Researcher: The target is a STAS/SEC14 domain-containing protein from Alphaproteobacteria: MNDYSITTDTRRGLLHIEMRGYWTQQIFDQFAAEYLDALKRMKSAGGLQLALVDGREFSIQAKEISEQFGALIASCKPLHARRTATVVPSHLNKLQAERAGGDLAARYFIDMTEARAWLFGAEAKAA

The starting design is a 63-residue minibinder: MKKIYTAKLKITDKNGKSVTLTKEVEEDKLYEFLDEVQEAVEKFAKKNGGKIVVKVTIKEKEN

Computed backbone of the complex, before any changes:
């Protein structure tokens, strides 16, 4: 089972990320490089509109890894999507992610159906 | 009225043996509990070369 996957859809401006398990420093470093590369490609292709982060199998991480996530997200702020839905497996994972993510325009969900409805349905309503 | 959660943490080591922590946690103590969980997970991961499985269940306690 992969520790993560990153899928880009440049036609729709959509970034889909899956994250799983307990990460070592090596896994985080690989993810950070691939994440930045995906953001740059999306920027070159017309910009990132929506992001869906599926963290339903993502464990509570070490403090150092969680802090590095926060730093990575902050460093990439100019490249972020207009809307990000992040799905977490528990309220405790939500708290860890919120503490790490700071003032991002991300919204956290436990339920994937609610996350998708918010992410794609809000766009439809705004039209 | 304070919300109380029933939290269960299960960490399975590289040999398939598990340790379980079950605790009732008041809502205003959830960040302290998060710190406890992070410390426990880090200790188990160091002993197991990062080869651990971590499951967390947290639910609001029903009356």
């Amino acid at each position: 089972m992969n520790d993560y996957s990153i899928t880009t859809d440049t036609r729709r401006g959509l970034l889909h990320i899956e994250m799983r398990g307990y990460w070592t420093q090596q896994i985080f470093d690989q993810f950070a490089a691939e994440y930045l590369d995906a953001l740059k490609r999306m920027k070159s292709a017309g910009g990132l509109q929506l992001a869906l982060v599926d963290g339903r199998e993502f464990s509570i991480q070490a403090k150092e890894i969680s802090e590095q996530f926060g730093a990575l997200i902050a460093s990439c702020k100019p490249l972020h999507a207009r809307r990000t839905a992040t799905v977490v497996p528990s309220h405790l994972n939500k708290l860890q992610a919120e503490r790490a993510g700071g003032d991002l325009a991300a919204r956290y969900f436990i339920d994937m159906t609610e996350a998708r409805a918010w992410l794609f349905g809000a766009e439809a309503k705004a039209a | 009225m304070k919300k109380i959660y029933t939290a269960k943490l299960k960490i399975t080591d590289k040999n398939g043996k598990s340790v379980t922590l079950t605790k009732e946690v008041e809502e205003d103590k959830l960040y302290e509990f998060l710190d406890e969980v992070q410390e426990a997970v880090e200790k188990f991961a160091k002993k197991n070369g990062g080869k651990i499985v971590v499951k967390v269940t947290i639910k609001e306690k029903e009356n």

How does it sit?

Modeller: All structures and outcomes here are computed predictions, untested by experiment. The binder's helix lies against target Leu92, Leu95, Gln96 and Arg99, and reaches past target Ile60, Ala62 and Lys63 to Tyr22. Its third strand meets target Tyr22, Ser59 and Ser90 through Leu92.

Researcher: Binder Ala7, in the first strand, has no steady target contact. Is binding lower or higher after A7V?

Modeller: Lower, in the prediction, and the binder has no reliable placement. The larger valine may disturb its fold.

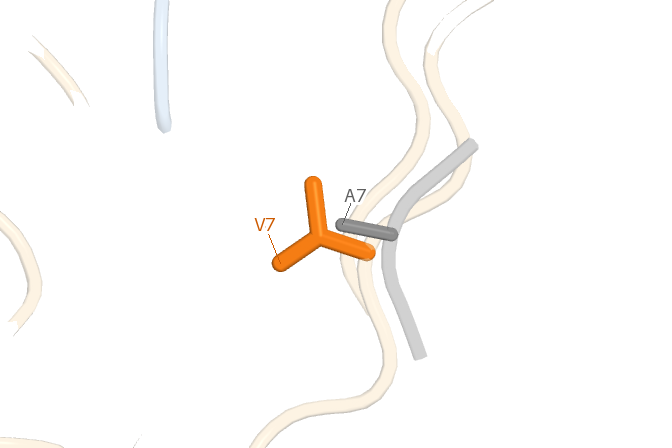
A7V, with the old side chain gray and the new one orange; target residues, blue in close-ups, are too distant to appear here. Here and below, any dashes link polar atoms that lie close in one sampled model; a bond that most other predictions lack is treated as absent in the text.

Researcher: Binder Leu30, in the helix, rests on target Leu95. Does L30I undermine what the starting design does well?

Modeller: Yes, it is predicted to. The pose becomes uncertain, perhaps because branching near the backbone suits this helical site less well.

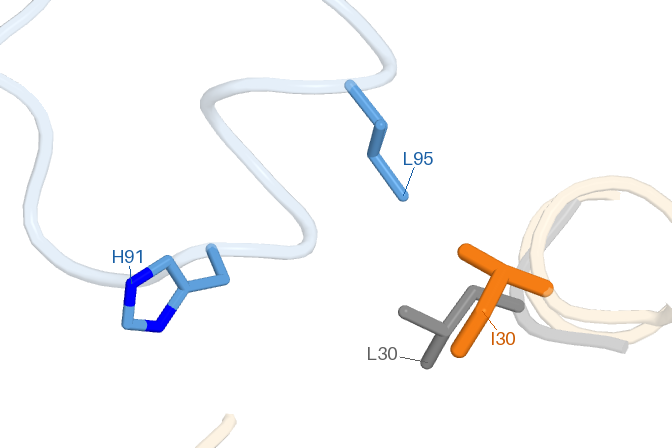
L30I beside target His91 and Leu95.

Researcher: The binder's helical Gln38 touches target Lys63 and hydrogen-bonds to Arg99. Would Q38I hurt its grip?

Modeller: No, predicted binding improves greatly, and the mutation is kept. Ile38 retains the Lys63 contact without the hydrogen bond, while binder Leu34 loses touch with target Ile60 and Arg99. A compact hydrophobic group probably suits the lysine's hydrocarbon stretch.

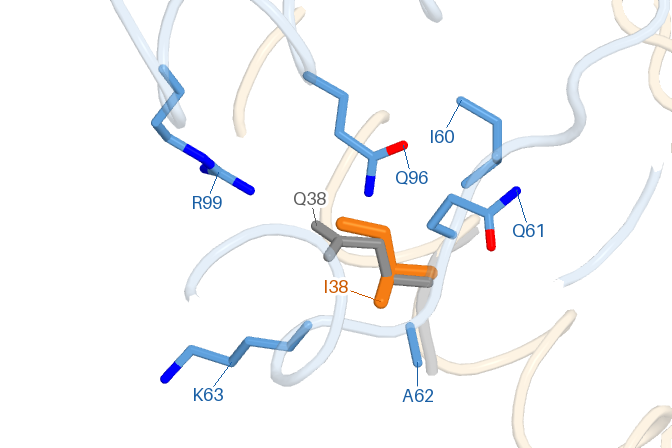
Q38I with target Ala62, Lys63 and Arg99.

Researcher: Binder Val37, in the helix, lies against target Ile60 and Leu92. Any binding penalty from V37I?

Modeller: Yes, a predicted penalty against the best design so far. Isoleucine reaches the same partners, so its extra carbon may simply crowd them.

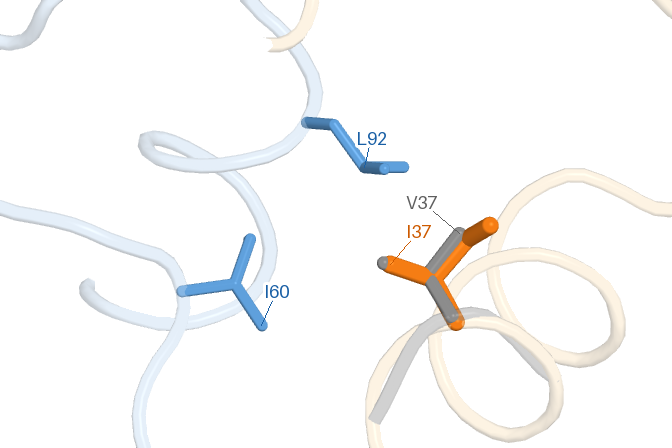
V37I beside target Ile60 and Leu92.

Researcher: Further along the helix, binder Val41 meets target Tyr22. Does V41W make this a weaker binder?

Modeller: Yes, far weaker as modelled, with no dependable pose. The bulky indole probably lacks room.

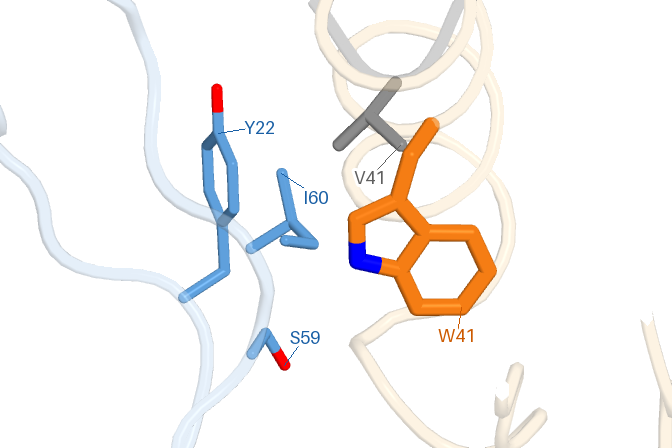
V41W with target Tyr22, Ser59 and Ile60.

Researcher: The binder's helical Leu34 nestles among target Leu92, Leu95 and Gln96. I need to at least match the best design so far. Does L34E clear that bar?

Modeller: No, it is predicted to fall far short. No convincing complex emerges, plausibly because burying a charge beside leucines is costly.

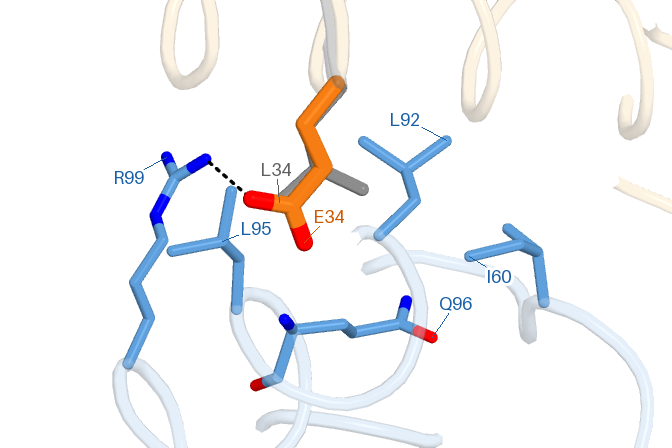
L34E among target Leu92, Leu95 and Gln96.

Researcher: Gly50, in a binder loop, just grazes target Tyr22. Is binding lower or higher after G50P?

Modeller: Higher, by prediction, so it is carried forward with Q38I. Pro50 rests against target Thr24. Its ring adds contact surface and may also stiffen the loop.

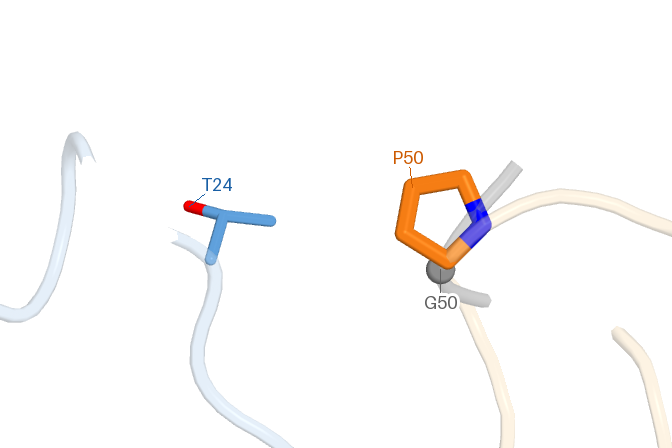
G50P beside target Thr24.

Researcher: Binder Ile58, in the third strand, now touches target Leu92. Does I58V undermine the best design so far?

Modeller: No, predicted binding keeps pace, though Ile58 stays. Valine meets target His91 instead, apparently an even exchange.

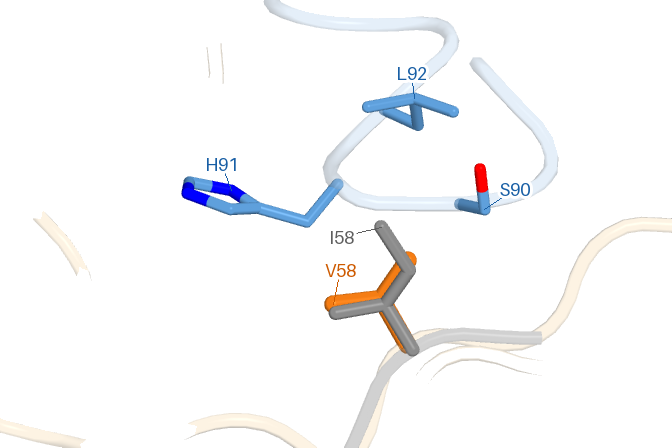
I58V with target Ser90, His91 and Leu92.

Researcher: Would I58S, replacing that same isoleucine against target Leu92, hurt the grip?

Modeller: Yes, it is expected to weaken binding. Serine hydrogen-bonds to the backbone of target His91, and binder Tyr5 gains contact with that histidine. These gains seemingly cannot replace a hydrophobic side chain.

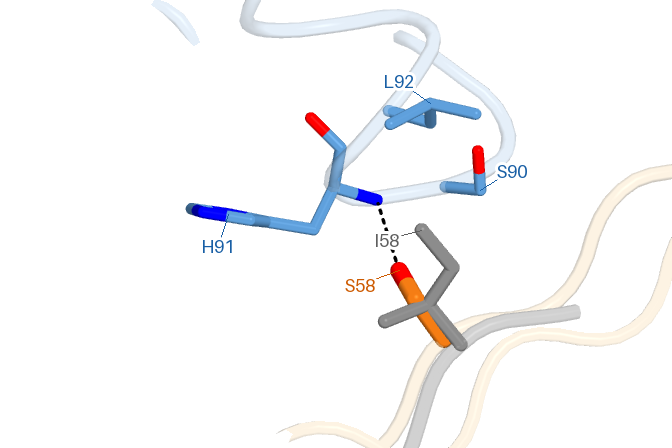
I58S with target Ser90, His91 and Leu92.

Researcher: The binder's helical Ile38 now contacts target Ala62 and Lys63. Any penalty from I38Y?

Modeller: Yes, a large predicted penalty, and the binding arrangement becomes unclear. Tyrosine may be too big for a space that accommodates isoleucine or glutamine.

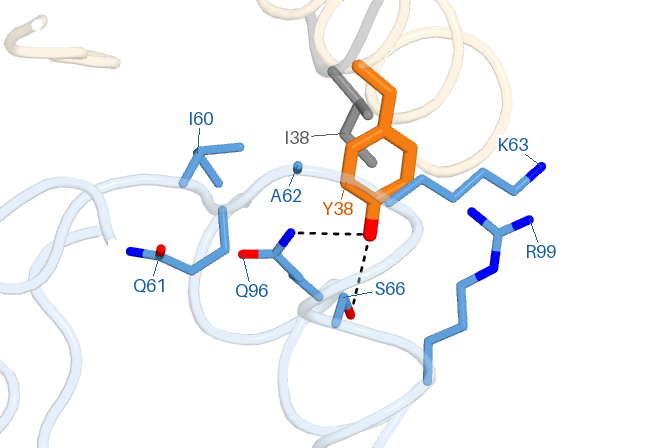
I38Y with target Ala62, Lys63, Ser66 and Arg99.

Researcher: Binder Val53, in the third strand, makes no consistent target contact. Does V53T make a weaker binder?

Modeller: No, computed binding is about unchanged, and valine stays. Threonine is similarly shaped and equally uninvolved, which probably explains the tolerance.

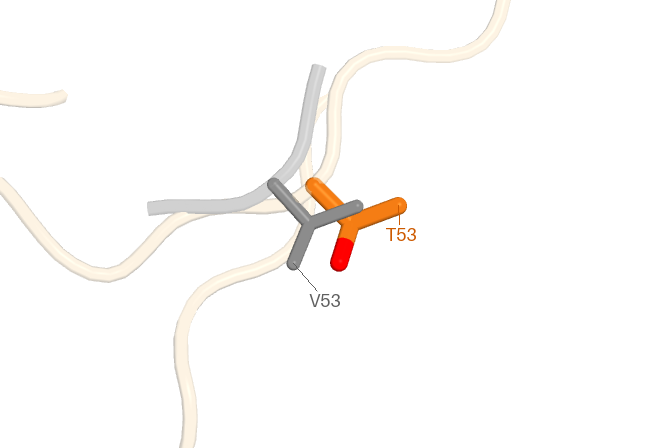
V53T, with no target residue near enough to draw.

Researcher: Its neighbour, binder Val54, touches target Ser59. Is V54I at least as good as the best design so far?

Modeller: Yes, it roughly matches it in the prediction, but is not adopted. Isoleucine keeps Ser59 and also reaches target Tyr22, so an added contact need not bring a gain.

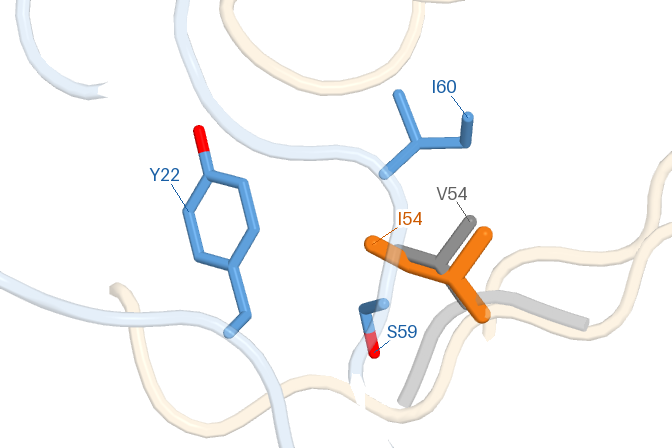
V54I with target Tyr22, Ser59 and Ile60.

Researcher: Binder Leu9, in the first strand, has no lasting target contact. Is binding lower or higher after L9V?

Modeller: Predicted binding is higher, and L9V joins Q38I and G50P. Val9 only brushes target Leu92, but binder Val54 gains a backbone hydrogen bond to target Ser59 and packing against Ile60. The smaller residue may let the third strand settle closer to the target.

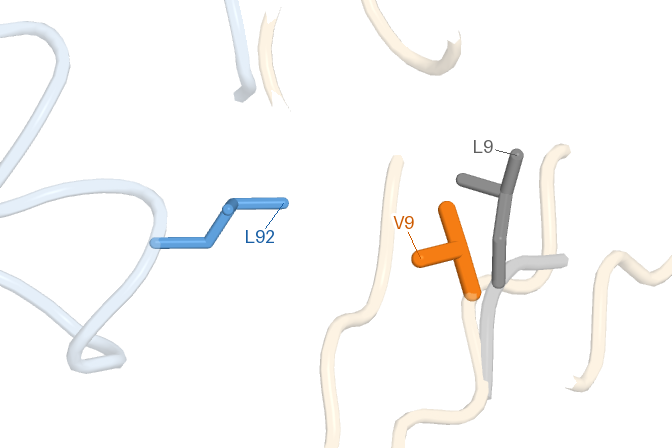
L9V near target Leu92.

Researcher: The binder's helical Tyr31 leans on target Leu95 and Arg99. Does Y31F undermine what already works?

Modeller: No, it keeps pace as modelled, and tyrosine stays. Phenylalanine holds both contacts, suggesting the hydroxyl is dispensable.

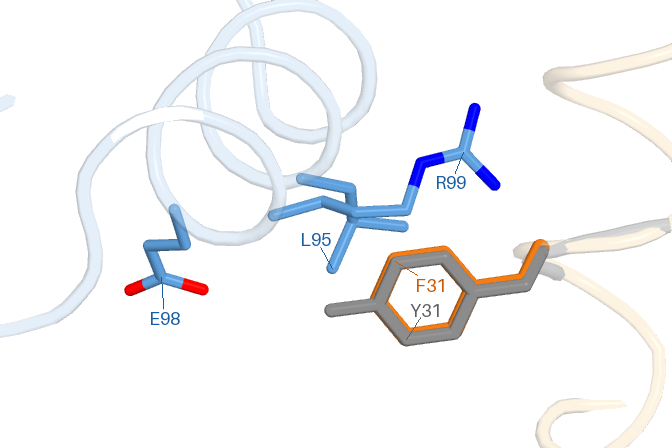
Y31F with target Leu95, Glu98 and Arg99.

Researcher: Binder Ala45, late in the helix, sits against target Tyr22. Would A45P hurt the grip?

Modeller: Yes, predicted binding drops sharply. Proline still meets Tyr22, and binder Leu34 regains target Ile60, so the contacts don't explain it. Proline lacks the backbone NH used in helical hydrogen bonds and probably strains the helix.

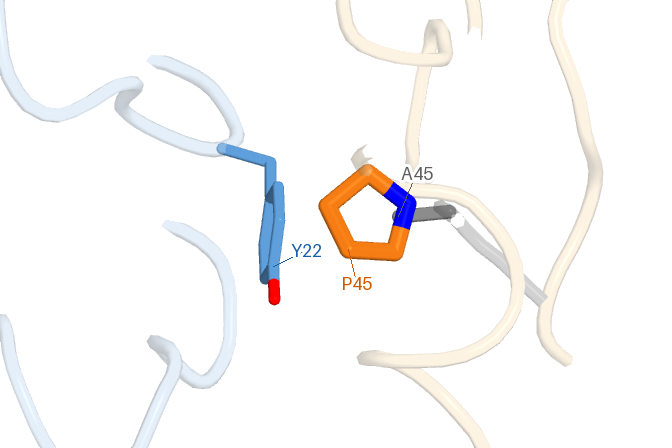
A45P beside target Tyr22.

Researcher: Binder Leu34 still lies among target Leu92, Leu95 and Gln96. Any penalty from L34R?

Modeller: Yes, a large one is predicted. Arginine retains Leu92 and Gln96 but loses Leu95. With both charges faring badly, this site appears to need a hydrophobic side chain.

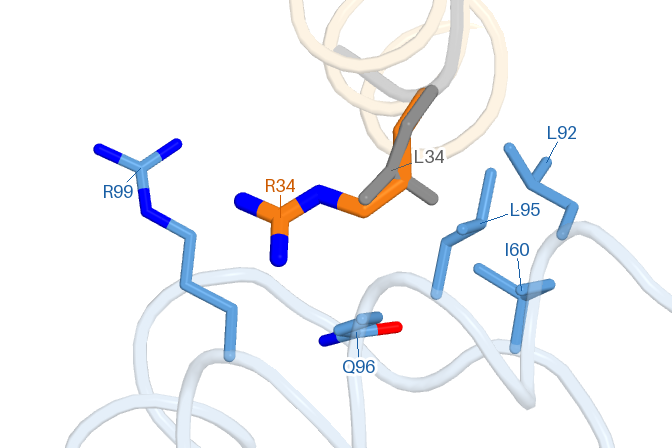
L34R among target Leu92, Leu95, Gln96 and Arg99.

Researcher: Binder Val56, in the third strand, contacts target Ser90 and Leu92. Does V56Q make a weaker binder?

Modeller: Yes, weaker by prediction. Glutamine keeps both contacts and hydrogen-bonds to target Ser90 and Asn93, but binder Val54 loses its backbone bond to target Ser59 and its contact with Ile60. The longer side chain may shift the strand, costing more than the new bonds return.

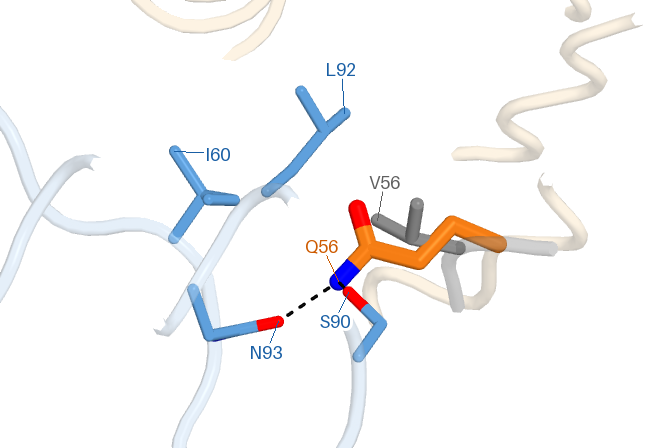
V56Q with target Ile60, Ser90, Leu92 and Asn93.

Researcher: Which design is best overall?

Modeller: The one carrying L9V+Q38I+G50P, which has a confidently modelled interface and is predicted to bind far better than the start: MKKIYTAKVKITDKNGKSVTLTKEVEEDKLYEFLDEVIEAVEKFAKKNGPKIVVKVTIKEKEN

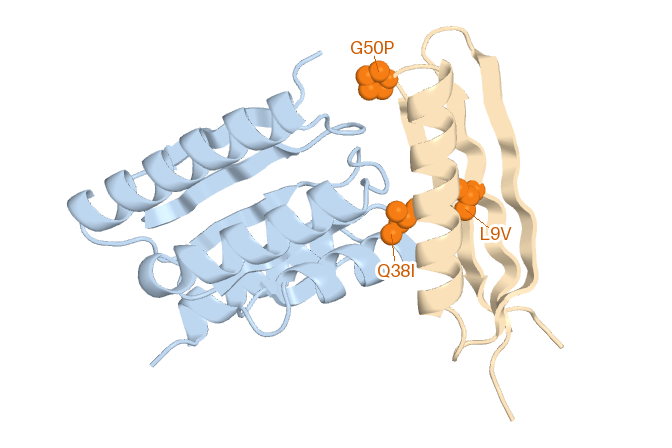
The final complex, with the target pale blue, the binder pale orange and the side chains changed by L9V+Q38I+G50P as orange spheres.

Researcher: What does this target want from a binder?

Modeller: The predictions favor a closely fitted hydrophobic helix face. Binder Leu30, Phe33, Leu34 and Val37 together cover target Leu92, Leu95 and Ile60, helped by tyrosine or phenylalanine at binder position 31. Binder Ile38 suits target Ala62 and Lys63, while binder Val41 and Ala45, with Ile52 from the strand, meet target Tyr22. Binder Asp35 forms a salt bridge with target Arg99, and binder Glu42 hydrogen-bonds to the backbone of target Lys63, though no trial tests either.

Beyond the helix, they favor proline at binder loop position 50, against target Thr24, valine at binder positions 9 and 56, and valine or isoleucine at 54 and 58, with the strand's backbone bonded to target Ser59. In the binder, they argue against charge at 34, isoleucine at 30 or 37, valine at 7, large aromatics at 38 or 41, proline at helical position 45, and exchanging hydrophobic side chains at 56 or 58 for polar ones, even when that adds hydrogen bonds.